# Reading an antibody interface on a DUF1801 protein

The target is a DUF1801 domain-containing protein from Telluribacter, possibly a single domain of it. The binder is an antibody Fv, numbered sequentially along each chain.

Target: METTPYEYIEKQNPHVRGILFTMLGVIQTADEGISCRMNWGIPFFYFRGSSWCYLAFVKKWNCVEIGFTRGHLLPNNSGILLDRGRNTVRSIAFSSLQDFYSREEAVREVIQEALLLDISDTNYRPQIPR

Starting design: VH: QVQLQESGAELVRPGASVKLSCKASGYTFTGLYINWVKQRPGQGLEWIGNIYLGDGDTNYNQKFKDKATLTVDKSSNTAYIQLSSPTSEDSAVYYCTRTVNDLMYWGQGTTLTVSA VL: DIQLTQSPALMSASPGEKVTMTCSASSSNGIIYWYQQKPRSSPKPWIYLISKLQSGVPARFSGSGSGTSYSLTISSMEAEDAATYYCQQVLDLPRTFGGGTKLELK

Here is the predicted structure of the unmutated complex.
């Protein structure tokens, strides 16, 4: 049975579910060419065939994360990207919707920068999770 | 500055093919899909489809796949919708829209009237 | 296709009244935008991501909902709020709109 991104989110507890749905919308509406489907058991986002980020509840850190598969190439000017000991993946962590609203501009800038990287390099195929 | 400018109102006879335009100004690297939306007088909004300005790739609402053909002229950043064999049911305002960084932009609309 | 059903199709409110209109989705696909349209004008983006107000939208407007049920609320009706309001789902293709709620000043 295939699980959809919506079904993945719906099975989470109400607090986590609210954060996940908000982030799904923020990522999905960043560009009309973005699509979302399950990969590796979590929602992955694609732009015209190439994956560039994912959305998950991360049990180890008890938070929702937007993970950027080429995150090491992002400038991290606002300091919101976490490496968590990973080579290429960087992520933004949210424990509440307030974590997003207080950093909304920075989060949206990172999403646009990551999408631009994907647009400029169509040969990249991310290796995740690490 | 991002703007969408549509062609002027059209009056056509039934069966006379018509082509409407939507010029996208304000260069961006993202937000290159142009959507087309139909609104008949006194009616709601219908999504017709969209087209990617970069290479002309399209998505159609199946309801309109035999009525509308979307094309693009990349050199002028202009999207087009061509309506085949217009009937009175095609009389409507046609809008183009695009999303750039979560902001949605709407053209001013082009009124198409198909005479009886 | 995701169908959106708006209710009521037509309603009236006096200045100062609270107004609530609804948008029901045929399946749980939870990202709804709202538009305001006045005669001879294009639809204007009004509320995005269910509850976020577009720039310039008065604070008396709010949006809420989840799953299949969403609403737009005006805490205190003003004459300028008379318009037709549309909801749109923005996750699935084809994009779909609700049939609209026409709000008139009583």
């Amino acid at each position: 049975m295939e699980t959809t991104p919506y079904e993945y989110i719906e099975k989470q507890n109400p607090h986590v579910r609210g954060i996940l749905f908000t982030m799904l919308g923020v990522i999905q509406t960043a560009d009309e060419g973005i699509s979302c489907r399950m990969n590796w058991g979590i929602p992955f986002f694609y732009f015209r065939g190439s994956s560039w980020c994912y959305l998950a509840f991360v049990k180890k850190w008890n938070c929702v994360e937007i993970g950027f598969t080429r995150g090491h190439l992002l400038p991290n000017n606002s300091g919101i990207l976490l490496d968590r000991g990973r080579n290429t993946v960087r992520s933004i962590a949210f424990s509440s919707l307030q974590d997003f609203y207080s950093r909304e501009e920075a989060v949206r800038e990172v999403i646009q920068e990551a999408l631009l990287l994907d647009i400029s390099d169509t040969n990249y195929r991310p290796q995740i999770p690490r | 500055q991002v703007q969408l400018q549509e062609s002027g109102a059209e009056l056509v006879r039934p069966g006379a093919s018509v082509k409407l335009s939507c010029k996208a100004s304000g260069y961006t690297f993202t937000g290159l899909y142009i959507n087309w939306v139909k609104q008949r007088p006194g009616q709601g909004l219908e999504w017709i489809g969209n087209i990617y300005l970069g290479d002309g790739d399209t998505n159609y609402n199946q309801k309109f796949k035999d009525k509308a053909t979307l094309t693009v002229d990349k050199s002028s950043n202009t999207a087009y919708i061509q309506l085949s064999s217009p009937t009175s049911e095609d009389s409507a305002v046609y809008y183009c829209t695009r999303t750039v960084n979560d902001l949605m932009y709407w053209g001013q609309g082009t009124t198409l009237t198909v005479s009886a | 296709d995701i169908q959106l059903t708006q209710s009521p199709a037509l309603m009236s409110a006096s200045p100062g009244e609270k107004v609530t209109m609804t948008c029901s989705a045929s399946s749980s696909n939870g990202i709804i935008y709202w538009y305001q349209q006045k005669p001879r004008s294009s639809p204007k983006p009004w509320i995005y991501l269910i509850s976020k107000l577009q720039s310039g939208v008065p604070a008396r407007f709010s949006g809420s909902g989840s799953g299949t049920s969403y609403s737009l609320t005006i805490s205190s009706m003003e004459a300028e709020d008379a318009a037709t309001y549309y909801c749109q789902q923005v996750l699935d293709l084809p994009r779909t709109f609700g049939g609209g709620t026409k709000l008139e000043l009583k």

All structures and outcomes here, whether gains, losses or ties, are computed rather than measured.

The heavy chain initially sits against the target's Asp31–Gly33 loop, nearby Arg48, and a helix bearing Arg108, Gln112, Leu115 and Leu116. The light chain rests on the target helix running through Gly25 and Thr29, and forms salt bridges with target Glu32 and Glu104. Each variant is built from the running best and compared with it.

## 1. Heavy N101L/light I31F

Consider heavy N101L/light I31F, which is predicted to worsen binding greatly. Heavy Asn101, in CDR-H3, hydrogen-bonds to target Gln112, while light Ile31, in CDR-L1, lies against target Gly25. Leucine gives up a polar amide and phenylalanine adds bulk, but the variant has no reliable placement, and this pair alone cannot apportion blame.

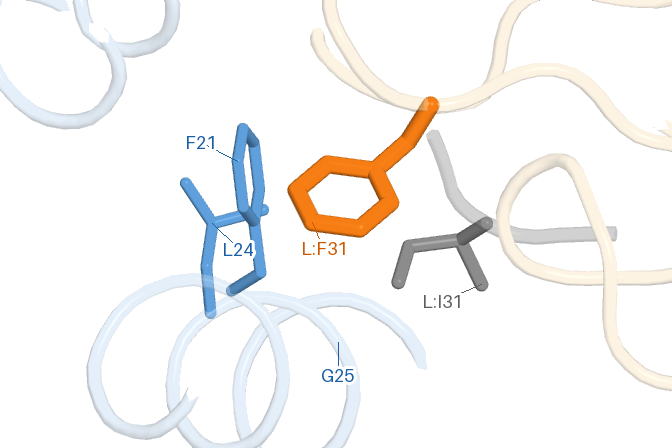
Light I31F near target Phe21, Leu24 and Gly25, with the old side chain gray, the new one orange and target residues blue. Dashes in these pictures mark polar contacts in a single prediction; some don't hold up in repeat predictions, and the text doesn't count them.

## 2. Heavy N101L

Heavy N101L on this target: a probable large impairment. Again the complex cannot be modelled with confidence. This replacement is therefore damaging by itself, perhaps because leucine cannot reproduce asparagine's polar interactions beside target Gln112. The separate effect of light I31F stays unknown.

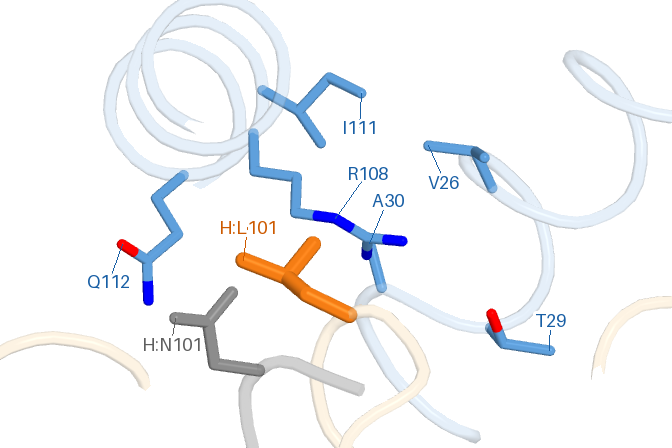
Heavy N101L among target residues including Ala30, Arg108 and Gln112.

## 3. Heavy D102E/light S28T

Heavy D102E/light S28T is a predicted loss for binding. Heavy Asp102, in CDR-H3, hydrogen-bonds to target Thr29 and forms a salt bridge with target Arg108; light Ser28, in CDR-L1, only grazes target Tyr6. Glutamate keeps the charge but may be too long here. With an uncertain structure and a second replacement, that remains conjecture.

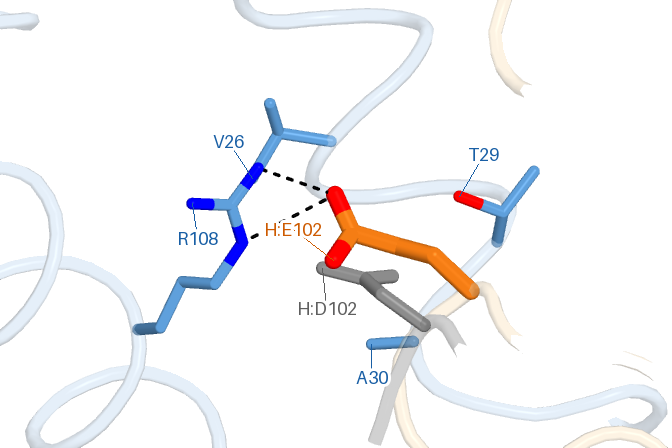
Heavy D102E near target Val26, Thr29, Ala30 and Arg108.

## 4. Light K52F

Consider light K52F, which is expected to improve binding. This CDR-L2 position trades a salt bridge with target Glu104 for packing against target Thr22, Phe100 and Tyr101. Light Leu49 also reaches target Thr29, and light Arg95 gains a hydrogen bond to the backbone of target Glu32. Covering an aromatic patch plausibly pays more than an ion pair that competes with water. This variant becomes the running best.

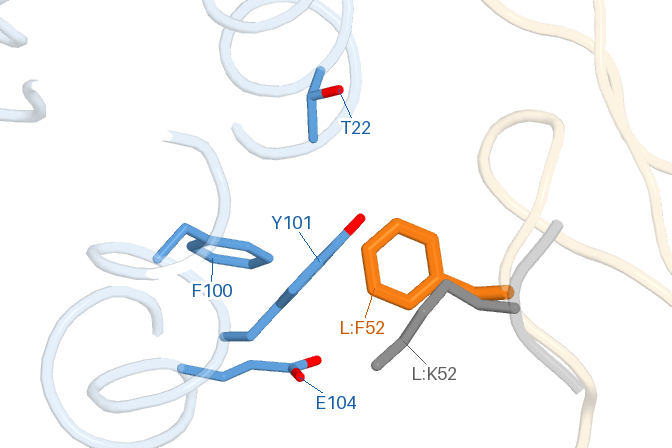
Light K52F with target Thr22, Phe100, Tyr101 and Glu104.

## 5. Heavy Y52F/N101K

For heavy Y52F/N101K, the forecast is a severe impairment. Heavy Tyr52, in CDR-H2, packs against target Phe47 and Arg48, and heavy Asn101 against target Gln112. Phenylalanine removes a hydroxyl, while lysine could bring positive charge near target Arg108. No dependable structure emerges to distinguish these effects.

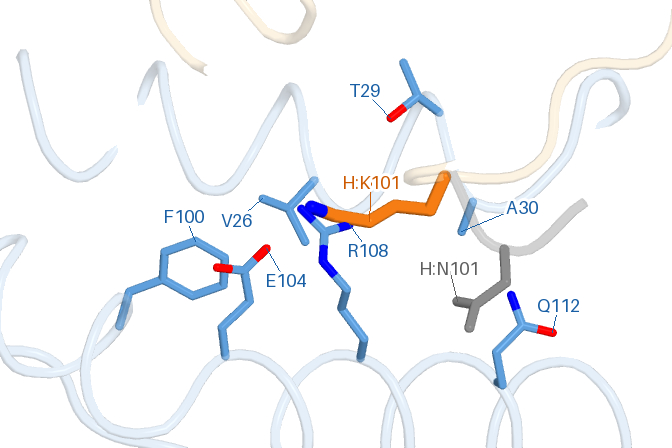
Heavy N101K, overlaid on the earlier design's pose, near target Glu104, Arg108 and Gln112.

## 6. Heavy T30N/Y33N

Heavy T30N/Y33N is a large computed loss for binding. Both positions lie in CDR-H1. Heavy Thr30 hydrogen-bonds to target Gln112 and touches Leu115; heavy Tyr33 covers target Glu32, Gly33 and Phe47 and hydrogen-bonds to Arg48. Losing the ring could remove considerable packing, although the variant's position is unresolved and neither replacement is isolated.

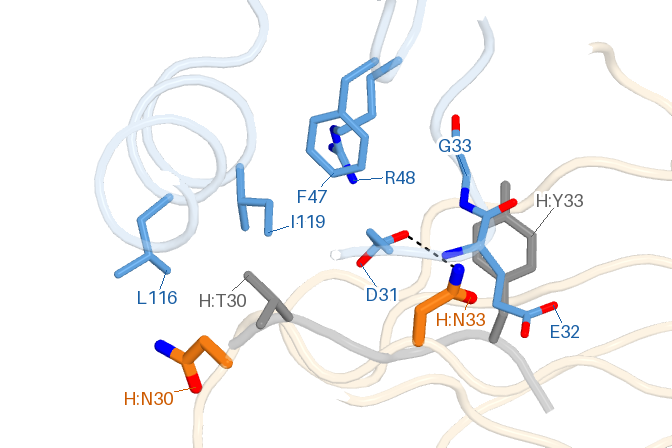
Heavy T30N/Y33N near target Glu32, Phe47, Arg48 and Leu116.

## 7. Light F52K/L91F

Consider light F52K/L91F, which is predicted to leave binding about the same. Light Lys52 recovers the salt bridge with target Glu104 but abandons the aromatic patch. In CDR-L3, light Leu91 touches target Tyr6 and Gln28, whereas Phe91 touches target Leu24 and Cys36. Since variant 4 favors phenylalanine at light 52, the new ring at 91 may offset the reversal. The running best keeps light Phe52 and Leu91.

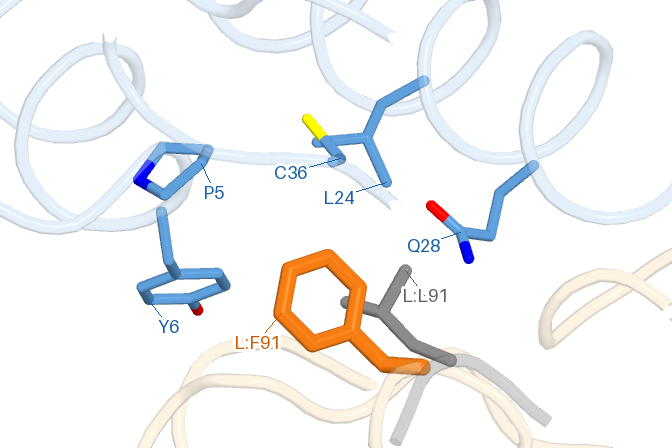
Light L91F among target Tyr6, Leu24, Gln28 and Cys36.

## 8. Heavy Y52P/light L49W

Heavy Y52P/light L49W on the target: probably a major impairment. Proline removes the heavy-chain ring that meets target Phe47 and Arg48, and constrains the backbone. Tryptophan may crowd the spot where light Leu49, in CDR-L2, fits against target Gly25, Val26 and Thr29. Either could explain why no convincing complex is found.

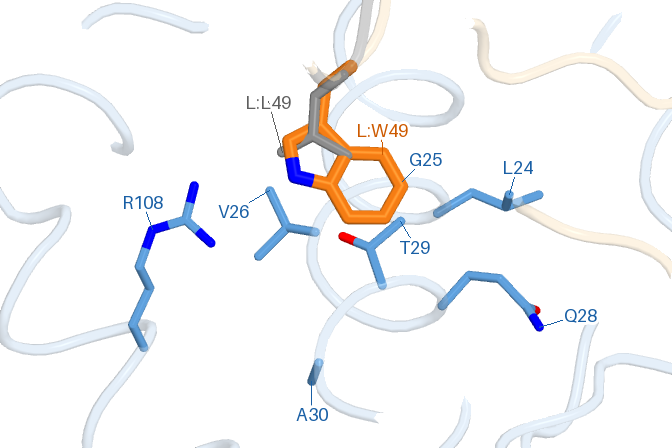
Light L49W, superimposed on the earlier design's pose, near target Gly25, Val26 and Thr29.

## 9. Heavy Y33W

Heavy Y33W is a steep predicted loss for binding. The new contacts cannot be read reliably, but aromatic character alone is evidently insufficient. Tryptophan is wider than tyrosine and lacks its hydroxyl, so it may fit poorly over target Glu32 and Gly33 and miss the hydrogen bond to target Arg48.

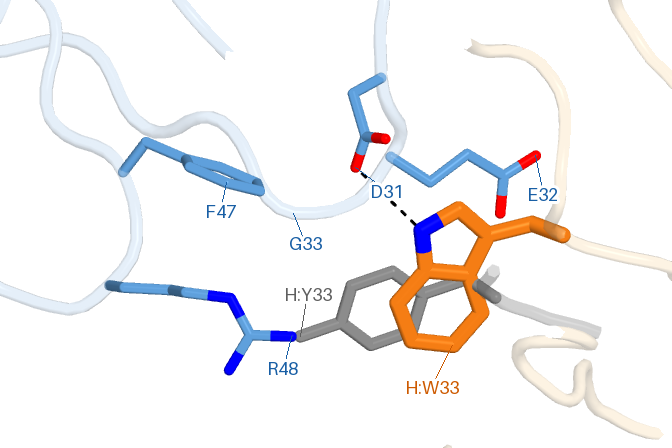
Heavy Y33W beside target Glu32, Gly33, Phe47 and Arg48.

## 10. Heavy Y33Q/light S28Y

Consider heavy Y33Q/light S28Y, which is expected to weaken binding sharply. Glutamine can hydrogen-bond but lacks the flat face of heavy Tyr33. Light Ser28, which now touches target Tyr6 and hydrogen-bonds to target Glu10, becomes much bulkier. The binding geometry is uncertain, and either change may contribute.

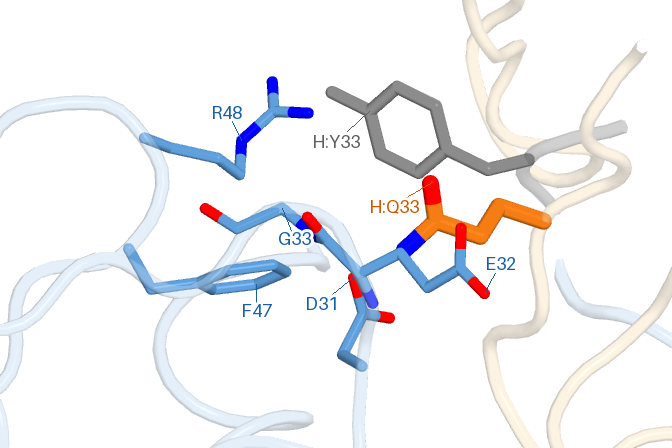
Heavy Y33Q beside target Glu32, Gly33, Phe47 and Arg48.

## 11. Light G30A

Light G30A on the target: a probable large impairment. Light Gly30, in CDR-L1, hydrogen-bonds through its backbone to target Tyr6. Alanine has the same backbone groups, yet yields no trustworthy arrangement. Its methyl may clash, or the loop may need a conformation that glycine adopts more easily.

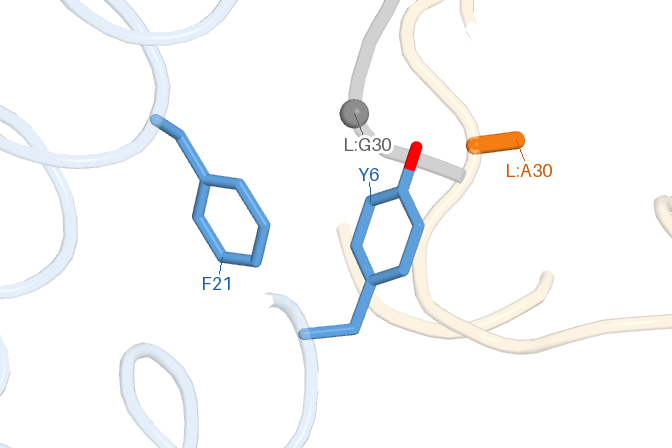
Light G30A, laid onto the earlier design's pose, near target Tyr6 and Phe21.

## 12. Heavy T99R/V100L

Heavy T99R/V100L is a predicted gain for binding. In CDR-H3, heavy Thr99's hydrogen bond to target Glu32 becomes a salt bridge from Arg99, which also packs against target Thr29. Heavy Val100 has no steady contact, and Leu100 merely brushes target Ala30. Heavy Asn35 now touches target Glu32, and light Tyr33 hydrogen-bonds to target Thr29 as light Leu49 leaves it.

Charge pairing is the likelier explanation, but the replacements are not tested separately. Both enter the running best.

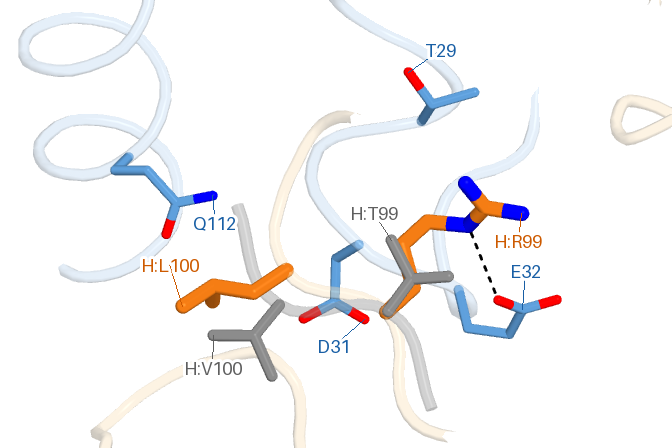
Heavy T99R/V100L with target Thr29, Asp31, Glu32 and Gln112.

## 13. Heavy N101L

Consider heavy N101L in this new background, where it is predicted to worsen binding. Heavy Asn101 hydrogen-bonds to target Gln112, packs against target Arg108 and makes a backbone-to-backbone hydrogen bond with target Ala30. Leucine retains only packing on Gln112. At target Thr29, light Tyr33 loses its hydrogen bond and light Leu49 returns. As in variant 2, a small polar residue seems to suit this position better.

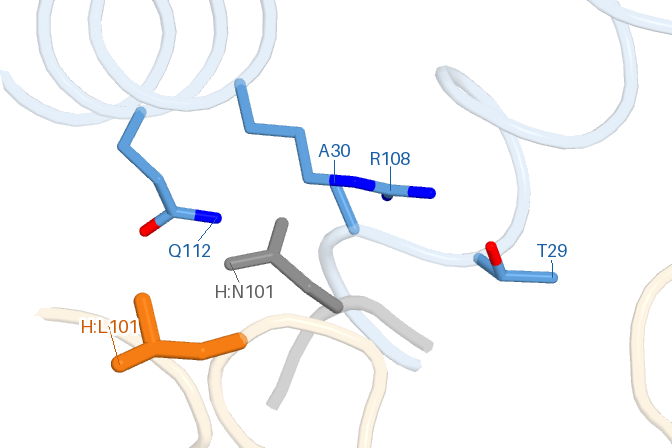
Heavy N101L with target Thr29, Ala30, Arg108 and Gln112.

## 14. Heavy D102S

For heavy D102S, the forecast is a large improvement. Heavy Asp102's salt bridge with target Arg108 gives way to hydrogen bonds from Ser102 to target Arg108 and Thr29, including a backbone-to-backbone bond with Thr29. Light Leu49 regains target Thr29. Meanwhile, heavy Asn101 and light Tyr33 lose their hydrogen bonds to target Gln112 and Thr29, respectively, and heavy Asn35 stops packing on target Glu32.

Serine may let the loop settle closer without burying a charge, consistent with the poorer showing of the glutamate-containing variant 3. It joins the running best.

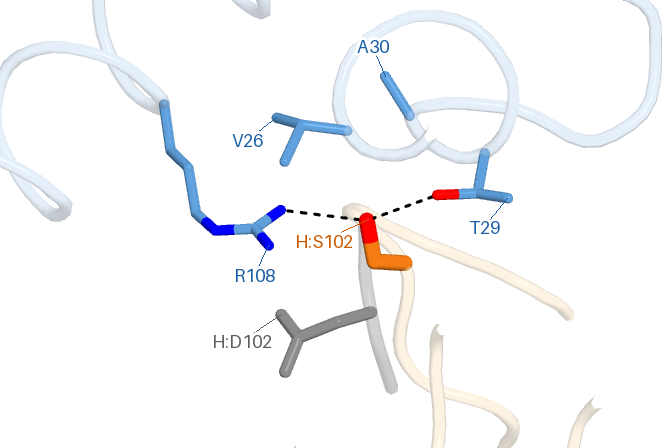
Heavy D102S with target Val26, Thr29, Ala30 and Arg108.

## 15. Heavy Y33D

Heavy Y33D is a major modelled loss for binding, leaving no well-defined complex. Aspartate might in principle pair with target Arg48, but it is short, lacks the ring that meets target Phe47, and could repel target Glu32. Tyrosine's combination of shape and hydroxyl appears hard to replace.

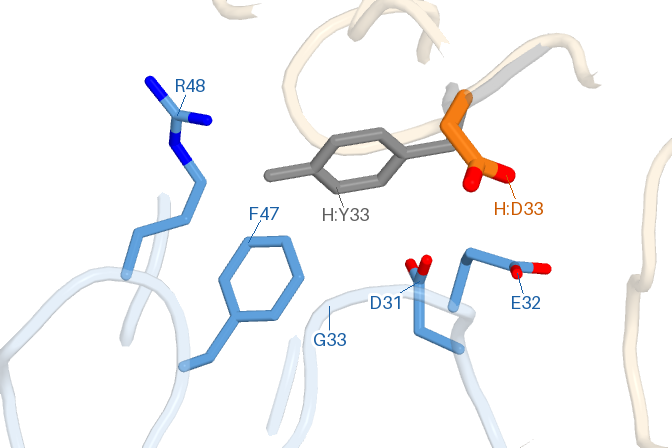
Heavy Y33D, placed on the earlier design's pose, near target Glu32, Phe47 and Arg48.

## 16. Heavy N50D/R99Y

Consider heavy N50D/R99Y, which is expected to reduce binding. Heavy Tyr99 packs against target Thr29, Asp31 and Glu32 but loses arginine's salt bridge. In CDR-H2, heavy Asn50 only skims target Glu32, and Asp50 puts a like charge beside it. Heavy Asn101 regains its hydrogen bond to target Gln112, while heavy Tyr33 leaves target Phe47 and light Arg95 loses its bond to the Glu32 backbone. Both replacements make Glu32's surroundings less positive, a plausible shared cause.

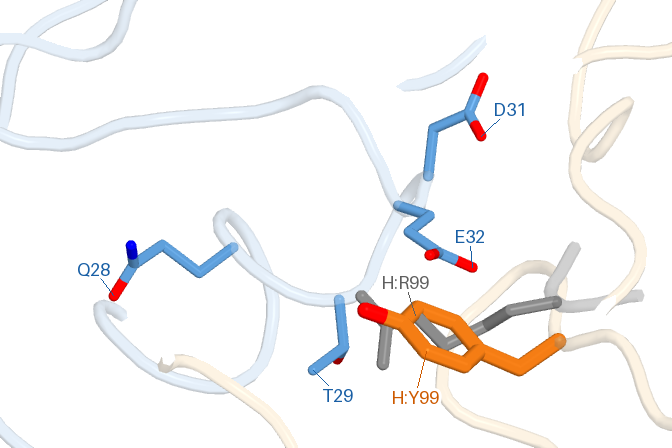
Heavy R99Y with target Gln28, Thr29, Asp31 and Glu32.

## 17. Light F52W

Light F52W on the target: probably a wash. Tryptophan keeps phenylalanine's packing against target Phe100 and Tyr101 and also reaches target Glu104. The patch seems to accept either ring without rewarding extra size, so light Phe52 stays.

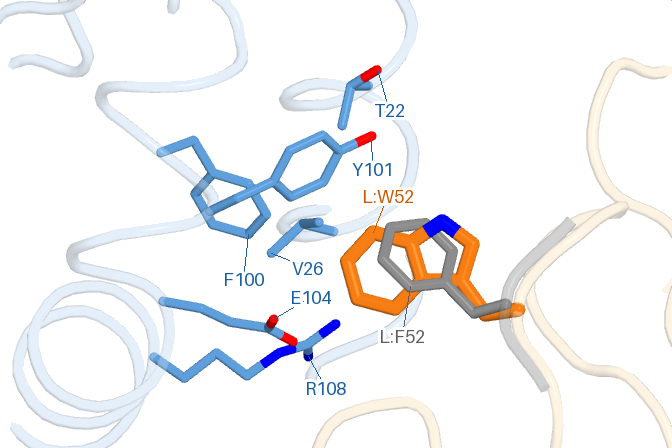
Light F52W near target Phe100, Tyr101 and Glu104.

## What the target wants

The overall best is variant 14, carrying heavy T99R/V100L/D102S and light K52F. Its interface is confidently modelled, and it is predicted to bind far better than the start.

Final design: VH: QVQLQESGAELVRPGASVKLSCKASGYTFTGLYINWVKQRPGQGLEWIGNIYLGDGDTNYNQKFKDKATLTVDKSSNTAYIQLSSPTSEDSAVYYCTRRLNSLMYWGQGTTLTVSA VL: DIQLTQSPALMSASPGEKVTMTCSASSSNGIIYWYQQKPRSSPKPWIYLISFLQSGVPARFSGSGSGTSYSLTISSMEAEDAATYYCQQVLDLPRTFGGGTKLELK

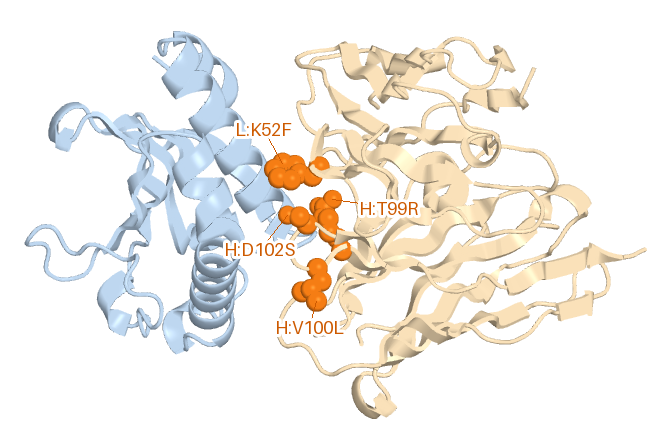
The final complex, with the target pale blue, the binder pale orange and side chains that differ from the start as orange spheres.

The predictions favor positive charge around target Glu32, supplied by heavy Arg99 and light Arg95, and an aromatic ring at light 52 against target Phe100 and Tyr101. Near target Thr29, Ala30 and Arg108, they favor small, neutral, polar residues: heavy Asn101 and Ser102. Heavy Tyr33 spans the target's Glu32–Gly33 loop, Phe47 and Arg48, with heavy Tyr52 packing alongside and heavy Asp55 and Asp57 pairing with Arg48. Light Gly30 holds its backbone against target Tyr6.

The predictions argue against replacing heavy Tyr33 or light Gly30, and against leucine at heavy 101. More tentatively, because the evidence comes from paired replacements, they discourage acid beside target Glu32 and extra bulk against target Gly25. A salt bridge need not be preserved for its own sake: those to target Glu104 and Arg108 both give way to contacts predicted to serve better.